Scientist: The target is the bacteriocin-protection protein from Methylibium: MPGDTLPPHAVEAADRAAWRRWLSRHQGQANGVWLVMARKGSDHEAPTLDEAIDEALCFGWIDSKQGRLDERRSLLWFAPRKPKSAWSGPHQRRAEALEAAGLMQPAGQAKVDEARRSGLWHKPPA

The starting minibinder is: SERELRIIRYILDEFLKFMDNYENNLEEFKEKVKEKIEEFKEKPRSIEELFKEIEKLVEESEDEDEAEYLLDKLKYYRKVYFQ

The two are predicted to dock like this:
């Protein structure tokens, strides 16, 4: 049964809160995961791309590539942000918004602080 | 406004960097999207019109799922600035 066989390191989360709980419990692992996502137009339950990115950012994780699973589902690779990885301006702006809202978690804050100290942080346009 | 156009140009430039570094089999799609973005930068119109043009390119692309991910990233970039 093709739909019963997920790739290695796959995670299913029905919504944003489930993805956040998974991150909270597993954020310290070194390996990334494939988050199962809903394809456009399907009724599969999953966080939206925006929700998934925002929660990952709170815990110091980042999306990097898309994968295909079946007609209703796709995959998105999330992994801990590597120490010297570049930060896009939009990710910097979003991280600042999450800080201001009190939503950034200690692991995510550590990644932001490291980027600021190492000169990898530029201020996006106001 | 001039401020909004400056931010939109910044978002589009950041997206072009992301797309150039995203390794996939979308050479034709990427070239066409880049052309649309450069046209927008020369003669700005509605950002929504640009997104609709890119949506059509997604439907015509080499891999609609990969292209849709790129479009969704662009929409996320805009959302974080303009909500």
């Amino acid at each position: 049964m093709p739909g019963d066989t997920l790739p290695p390191h796959a995670v299913e989360a029905a919504d944003r809160a489930a993805w956040r709980r998974w991150l909270s419990r597993h954020q310290g692992q070194a390996n990334g995961v494939w988050l199962v996502m809903a394809r456009k137009g399907s009724d599969h339950e999953a966080p939206t791309l925006d929700e998934a990115i925002d929660e990952a950012l709170c815990f110091g994780w980042i999306d990097s590539k898309q994968g295909r699973l079946d007609e209703r589902r796709s995959l998105l690779w999330f992994a801990p942000r590597k120490p010297k990885s570049a930060w896009s301006g939009p990710h910097q702006r979003r991280a600042e918004a999450l800080e201001a809202a009190g939503l950034m978690q200690p692991a995510g804050q550590a990644k932001v602080d490291e980027a600021r100290r190492s000169g990898l942080w530029h201020k996006p346009p106001a | 406004s001039e401020r909004e156009l400056r931010i939109i140009r910044y978002i589009l430039d950041e997206f072009l960097k992301f797309m150039d570094n995203y390794e996939n089999n979308l050479e034709e799609f990427k070239e066409k999207v880049k052309e649309k973005i450069e046209e927008f930068k020369e003669k700005p119109r509605s950002i929504e019109e640009l997104f609709k043009e890119i949506e059509k390119l997604v439907e015509e692309s080499e891999d609609e799922d990969e292209a849709e991910y790129l479009l969704d990233k662009l929409k996320y970039y805009r959302k974080v600035y303009f909500q």

All structures and outcomes here are computed predictions, with nothing measured in a lab.

What does R3E/V80M do to the binder?

Colleague: It is predicted to be harmless, and the starting design remains the reference. In helix 1, E3 loses arginine's hydrogen bond to the target's A126 backbone. In helix 4, M80 keeps valine's packing against target P90 and R94 and its backbone hydrogen bond to R93.

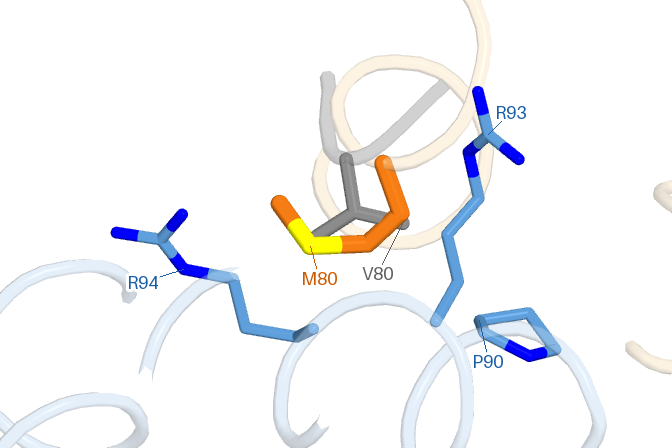
V80M is shown beside target P90, R93 and R94, with the old side chain gray, the new one orange and target residues blue. Dashes in these pictures mark polar contacts in a single prediction; only those that persist from model to model count as bonds in the text.

Scientist: And D65N/E66R, in helix 4?

Colleague: Computed binding goes down sharply, leaving no reliable bound structure. In the reference, D65 forms salt bridges with target R39 and R68, while E66 rests against target Q66. Removing acids and adding a positive charge near those arginines is a plausible cause.

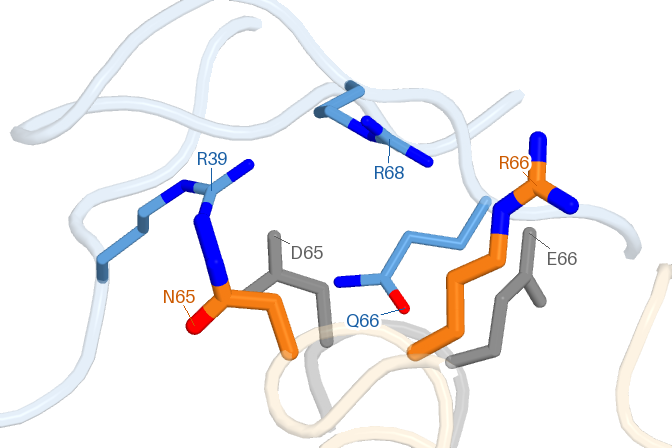
D65N/E66R is shown with target R39, Q66 and R68.

Scientist: What about E14Q/E68A/Y81L?

Colleague: That mutant is predicted to bind far worse, with its placement uncertain. Binder E14 hydrogen-bonds to the target's G89 backbone, E68 grazes target K40, and Y81 lies against target P90, R93, P124 and P125. Leucine may cover that proline-rich surface poorly, but the substitutions' effects cannot be separated.

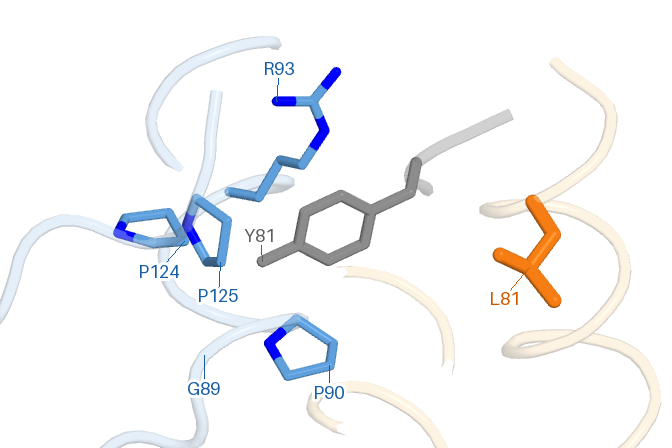
Y81L is overlaid on the reference pose near target P90, R93, P124 and P125.

Scientist: How does Y69H/Y76K fare?

Colleague: It is predicted to be very harmful, and no clear pose emerges. Binder Y69 hydrogen-bonds to target D63 and contacts Q66 and L76; binder Y76 covers target D50 and I53 and hydrogen-bonds to D54. Histidine and lysine probably suit these partly hydrophobic sites less well.

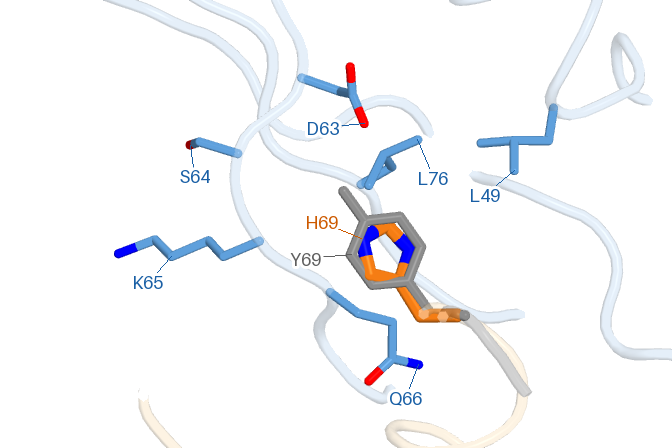
Y69H is overlaid on the reference pose near target D63, Q66 and L76.

Scientist: And Y10M/D65S/V80W?

Colleague: Computed binding goes far down, with no trustworthy placement. Binder Y10 normally packs against target G89, P124 and P125 and hydrogen-bonds to H122. Losing that ring, removing D65's charge or crowding position 80 could each contribute.

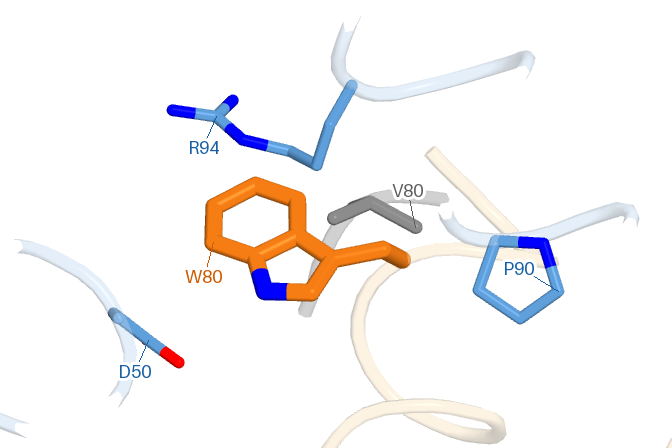
V80W is shown with target D50, P90 and R94.

Scientist: What happens with Y10M/D72W?

Colleague: It is predicted to diminish binding greatly, leaving the pose unresolved. Binder D72 sits against target L49, where tryptophan may be too bulky, although Y10's ring disappears too.

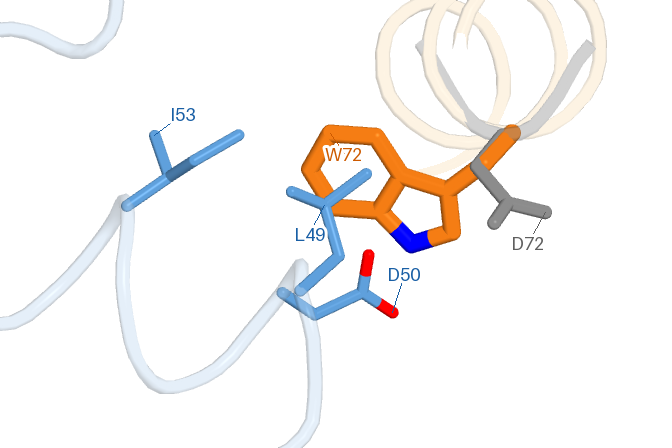
D72W is overlaid on the reference pose near target L49, D50 and I53.

Scientist: What about E14R alone, in helix 1?

Colleague: It is predicted to be very harmful, with no dependable pose. Glutamate meets the target's G89 backbone and P90 at the start of a helix. Such sites generally favor negative charge, so a long, positive arginine is probably a mismatch.

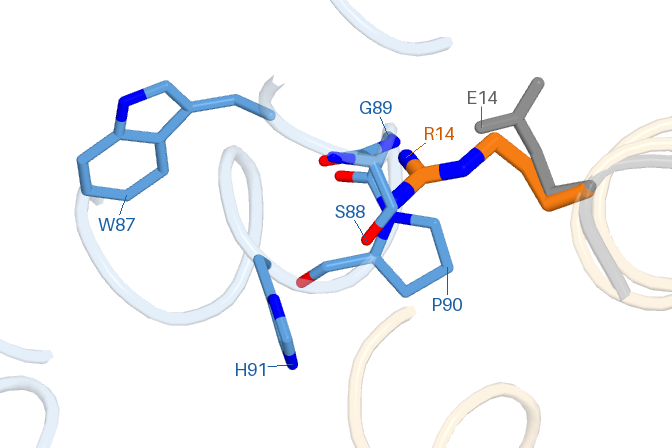
E14R is overlaid on the reference pose near target S88, G89 and P90.

Scientist: And Y10M/K79R?

Colleague: Computed binding goes up, and this mutant becomes the reference. In helix 4, R79 retains lysine's salt bridge with target D50, while M10 only brushes target P125. Arginine's broad charged group may pair better with aspartate, but the contacts don't explain the gain. Binder R3 and Y76 lose their hydrogen bonds, Y81 leaves target P124, and binder K75 approaches the similarly charged target K40.

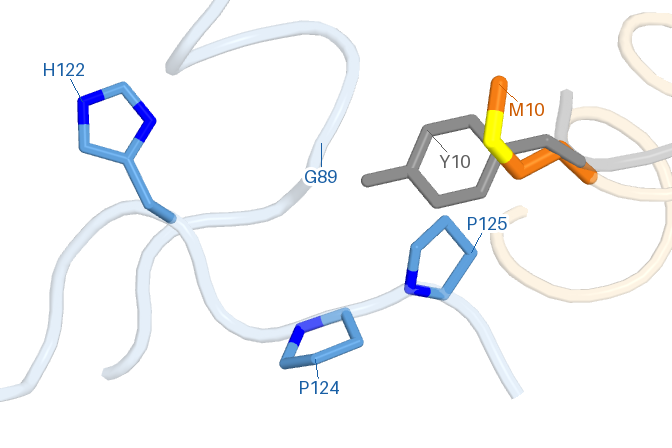
Y10M is shown with target G89, H122, P124 and P125.

Scientist: What does R79Q do?

Colleague: It is predicted to diminish binding. Neutral glutamine gives up the salt bridge and hardly reaches target D50. Binder Y76 regains its hydrogen bond to target D54 without making up the loss, suggesting that positive charge at 79 matters.

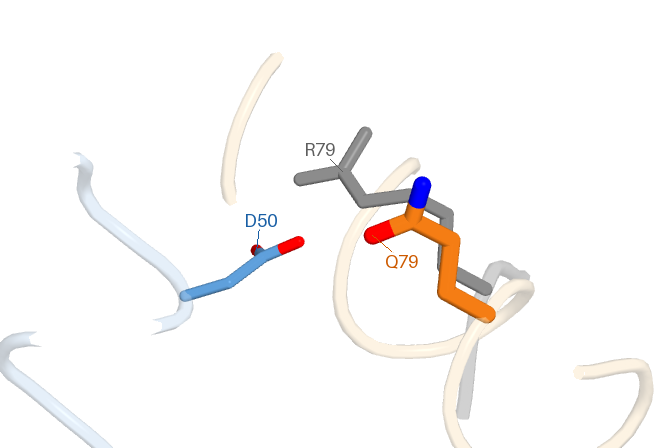
R79Q is shown with target D50.

Scientist: How about M10I/Y69T?

Colleague: This mutant is predicted to bind much worse and cannot be placed reliably. Binder M10 has little contact to lose, whereas threonine is probably too short to replace Y69 against target D63, Q66 and L76. Neither substitution is isolated, though.

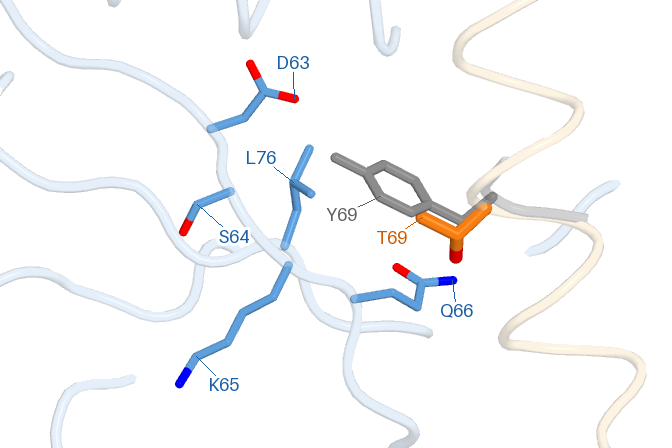
Y69T is overlaid on the reference pose near target D63, Q66 and L76.

Scientist: And Y69F by itself?

Colleague: Computed binding goes down steeply, and the pose becomes uncertain. Phenylalanine keeps the ring but lacks the hydroxyl that bonds to target D63, suggesting that a ring alone is insufficient.

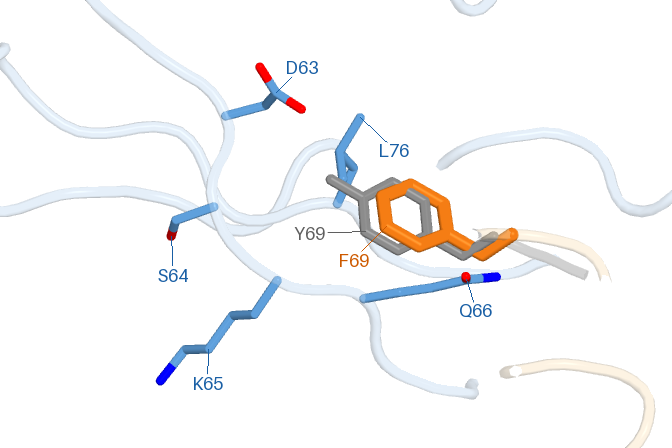
Y69F is shown with target D63, Q66 and L76.

Scientist: What about E66H/E68Y/Y77H, all in helix 4?

Colleague: Together they are predicted to be very harmful. H66 packs against target Q66, and H77 retains tyrosine's contact with target P90. Y68 trades a salt bridge with target K40 for packing, though binder E55 now pairs with that lysine. These modest shifts don't explain so large a drop.

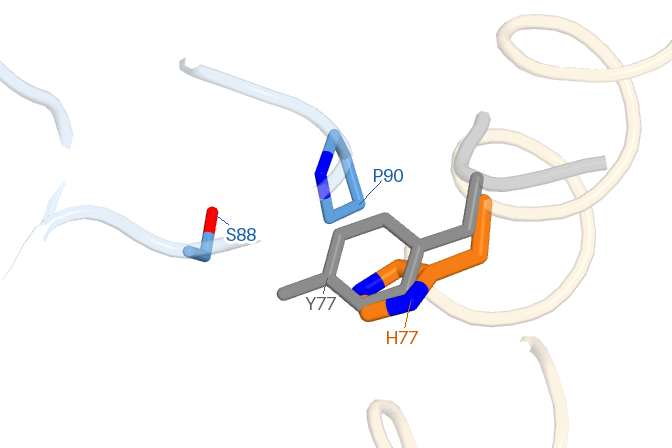
Y77H is shown with target S88 and P90.

Scientist: How does Y69L fare?

Colleague: It is predicted to bind worse, though less drastically than Y69F. Leucine loses contact with target D63 and L76, lying against Q66 and S74. Binder F18 and Y22 gain packing on target Q66, and binder E14 on target S88. Since leucine also lacks the hydroxyl, this repacking may cushion the loss.

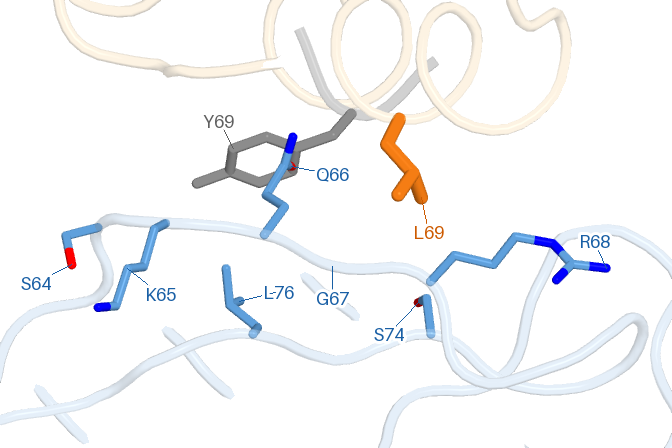
Y69L is shown with target Q66, S74 and L76.

Scientist: And E66Q?

Colleague: That is predicted to boost binding, and it joins Y10M/K79R in the reference. Glutamate only skims target Q66, whereas the binder's new glutamine hydrogen-bonds to that residue's backbone and side chain. An amide can donate hydrogen bonds as well as accept them, which likely explains the fit.

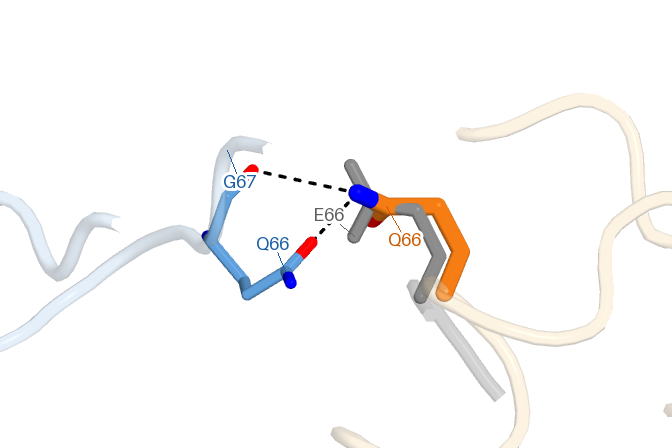
E66Q is shown with target Q66 and G67.

Scientist: What does K34L/Y76E do?

Colleague: Computed binding goes far down, with no credible pose. Binder Y76 covers target D50 and I53, so glutamate would remove aromatic packing and put an acid beside an acid. Binder K34, in helix 2, makes no lasting target contact, but its substitution could still contribute.

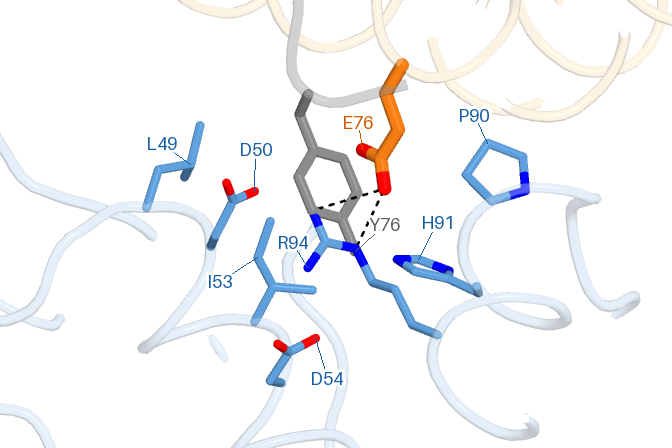
Y76E is shown with target L49, D50, I53 and D54.

Scientist: And E14A/Y69L?

Colleague: The pair is predicted to bind far worse, without a settled pose. Alanine shortens the side chain resting on target P90, and leucine cannot hydrogen-bond to target D63. Y69L alone is milder, which implicates E14A, although the reference now differs.

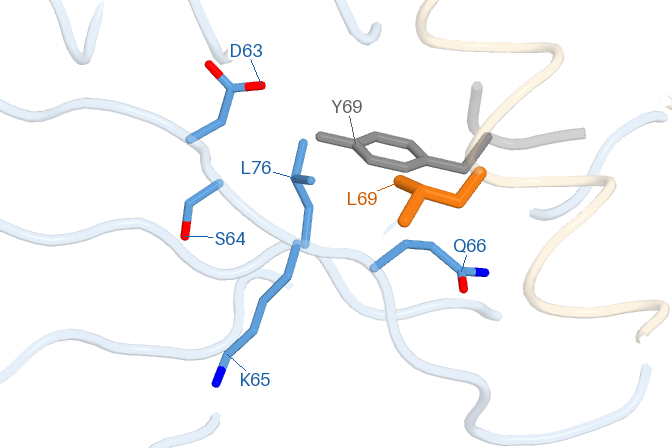
Y69L is overlaid on the reference pose near target D63, K65, Q66 and L76.

Scientist: What about M10V/D72E/Y81W?

Colleague: It is predicted to be harmful. V10 still meets target P125, and E72 remains marginal at target L49. W81 packs against target G89, P90 and R93 but loses tyrosine's hydrogen bond to the G89 backbone, while binder V80 loses its backbone bond to target R93. The larger ring may disturb this region, though it is not tested alone.

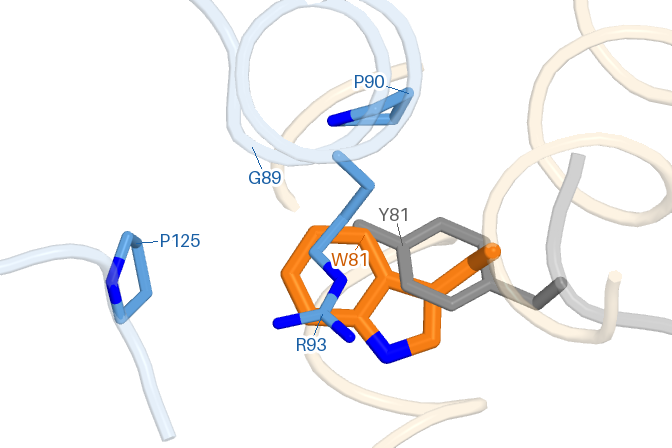
Y81W is shown with target G89, P90, R93 and P125.

Scientist: And M10Y/D20E/N24S?

Colleague: This combination is predicted to be helpful and becomes the reference. Where methionine meets only target P125, the restored tyrosine also reaches G89 and P124 and hydrogen-bonds to H122. Binder E14 regains its bond to the target's G89 backbone. Binder positions 20 and 24 make no persistent target contact before or after, so Y10 is the likeliest contributor, though unproven. That would also point to K79R as the useful half of Y10M/K79R.

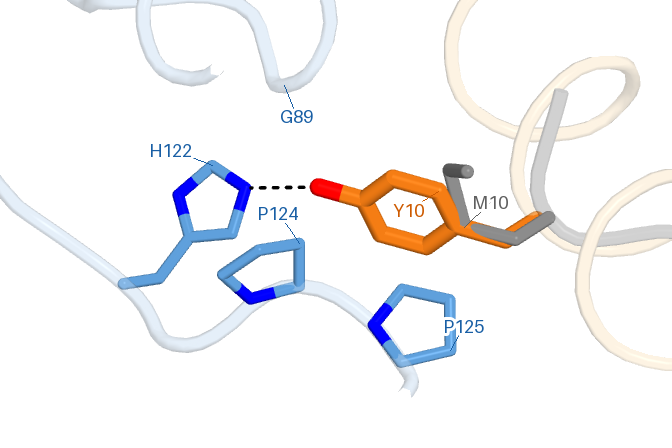
M10Y is shown with target G89, H122, P124 and P125.

Scientist: Which design is best overall?

Colleague: That last mutant, which carries D20E/N24S/E66Q/K79R relative to the start and is predicted to bind far better than it, with a confidently modelled interface: SERELRIIRYILDEFLKFMENYESNLEEFKEKVKEKIEEFKEKPRSIEELFKEIEKLVEESEDEDQAEYLLDKLKYYRRVYFQ

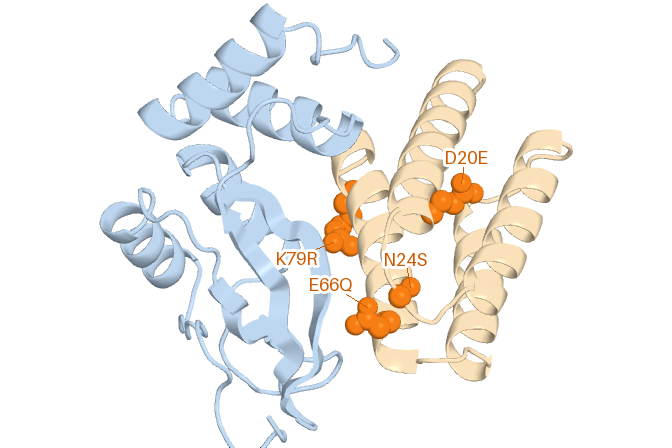
The final complex shows the target in pale blue and the binder in pale orange, with side chains that differ from the start as orange spheres.

Scientist: What does this target want from a binder?

Colleague: The predictions favor tyrosines surrounded by well-matched polar groups on helices 1 and 4. Single substitutions support glutamate at binder position 14 beside target G89 and P90, glutamine at 66 facing target Q66, and a positive residue at 79 for target D50. They also favor tyrosine at 69 against target Q66 and L76, although its hydrogen bond to D63 is absent from the final model and so may not be the whole reason.

Combined substitutions less directly support binder Y10 and Y81 on the target's prolines, binder Y76 over target I53, and an acid at 65 for target R39 and R68. Binder K73 pairs with target D63 but is never varied, while positions 3 and 80 tolerate the changes tried.

The predictions argue against reversing the charge at 14, neutralizing 79 or replacing Y69, even with phenylalanine. More tentatively, they disfavor charged residues at 76 and tryptophan at 72, 80 or 81.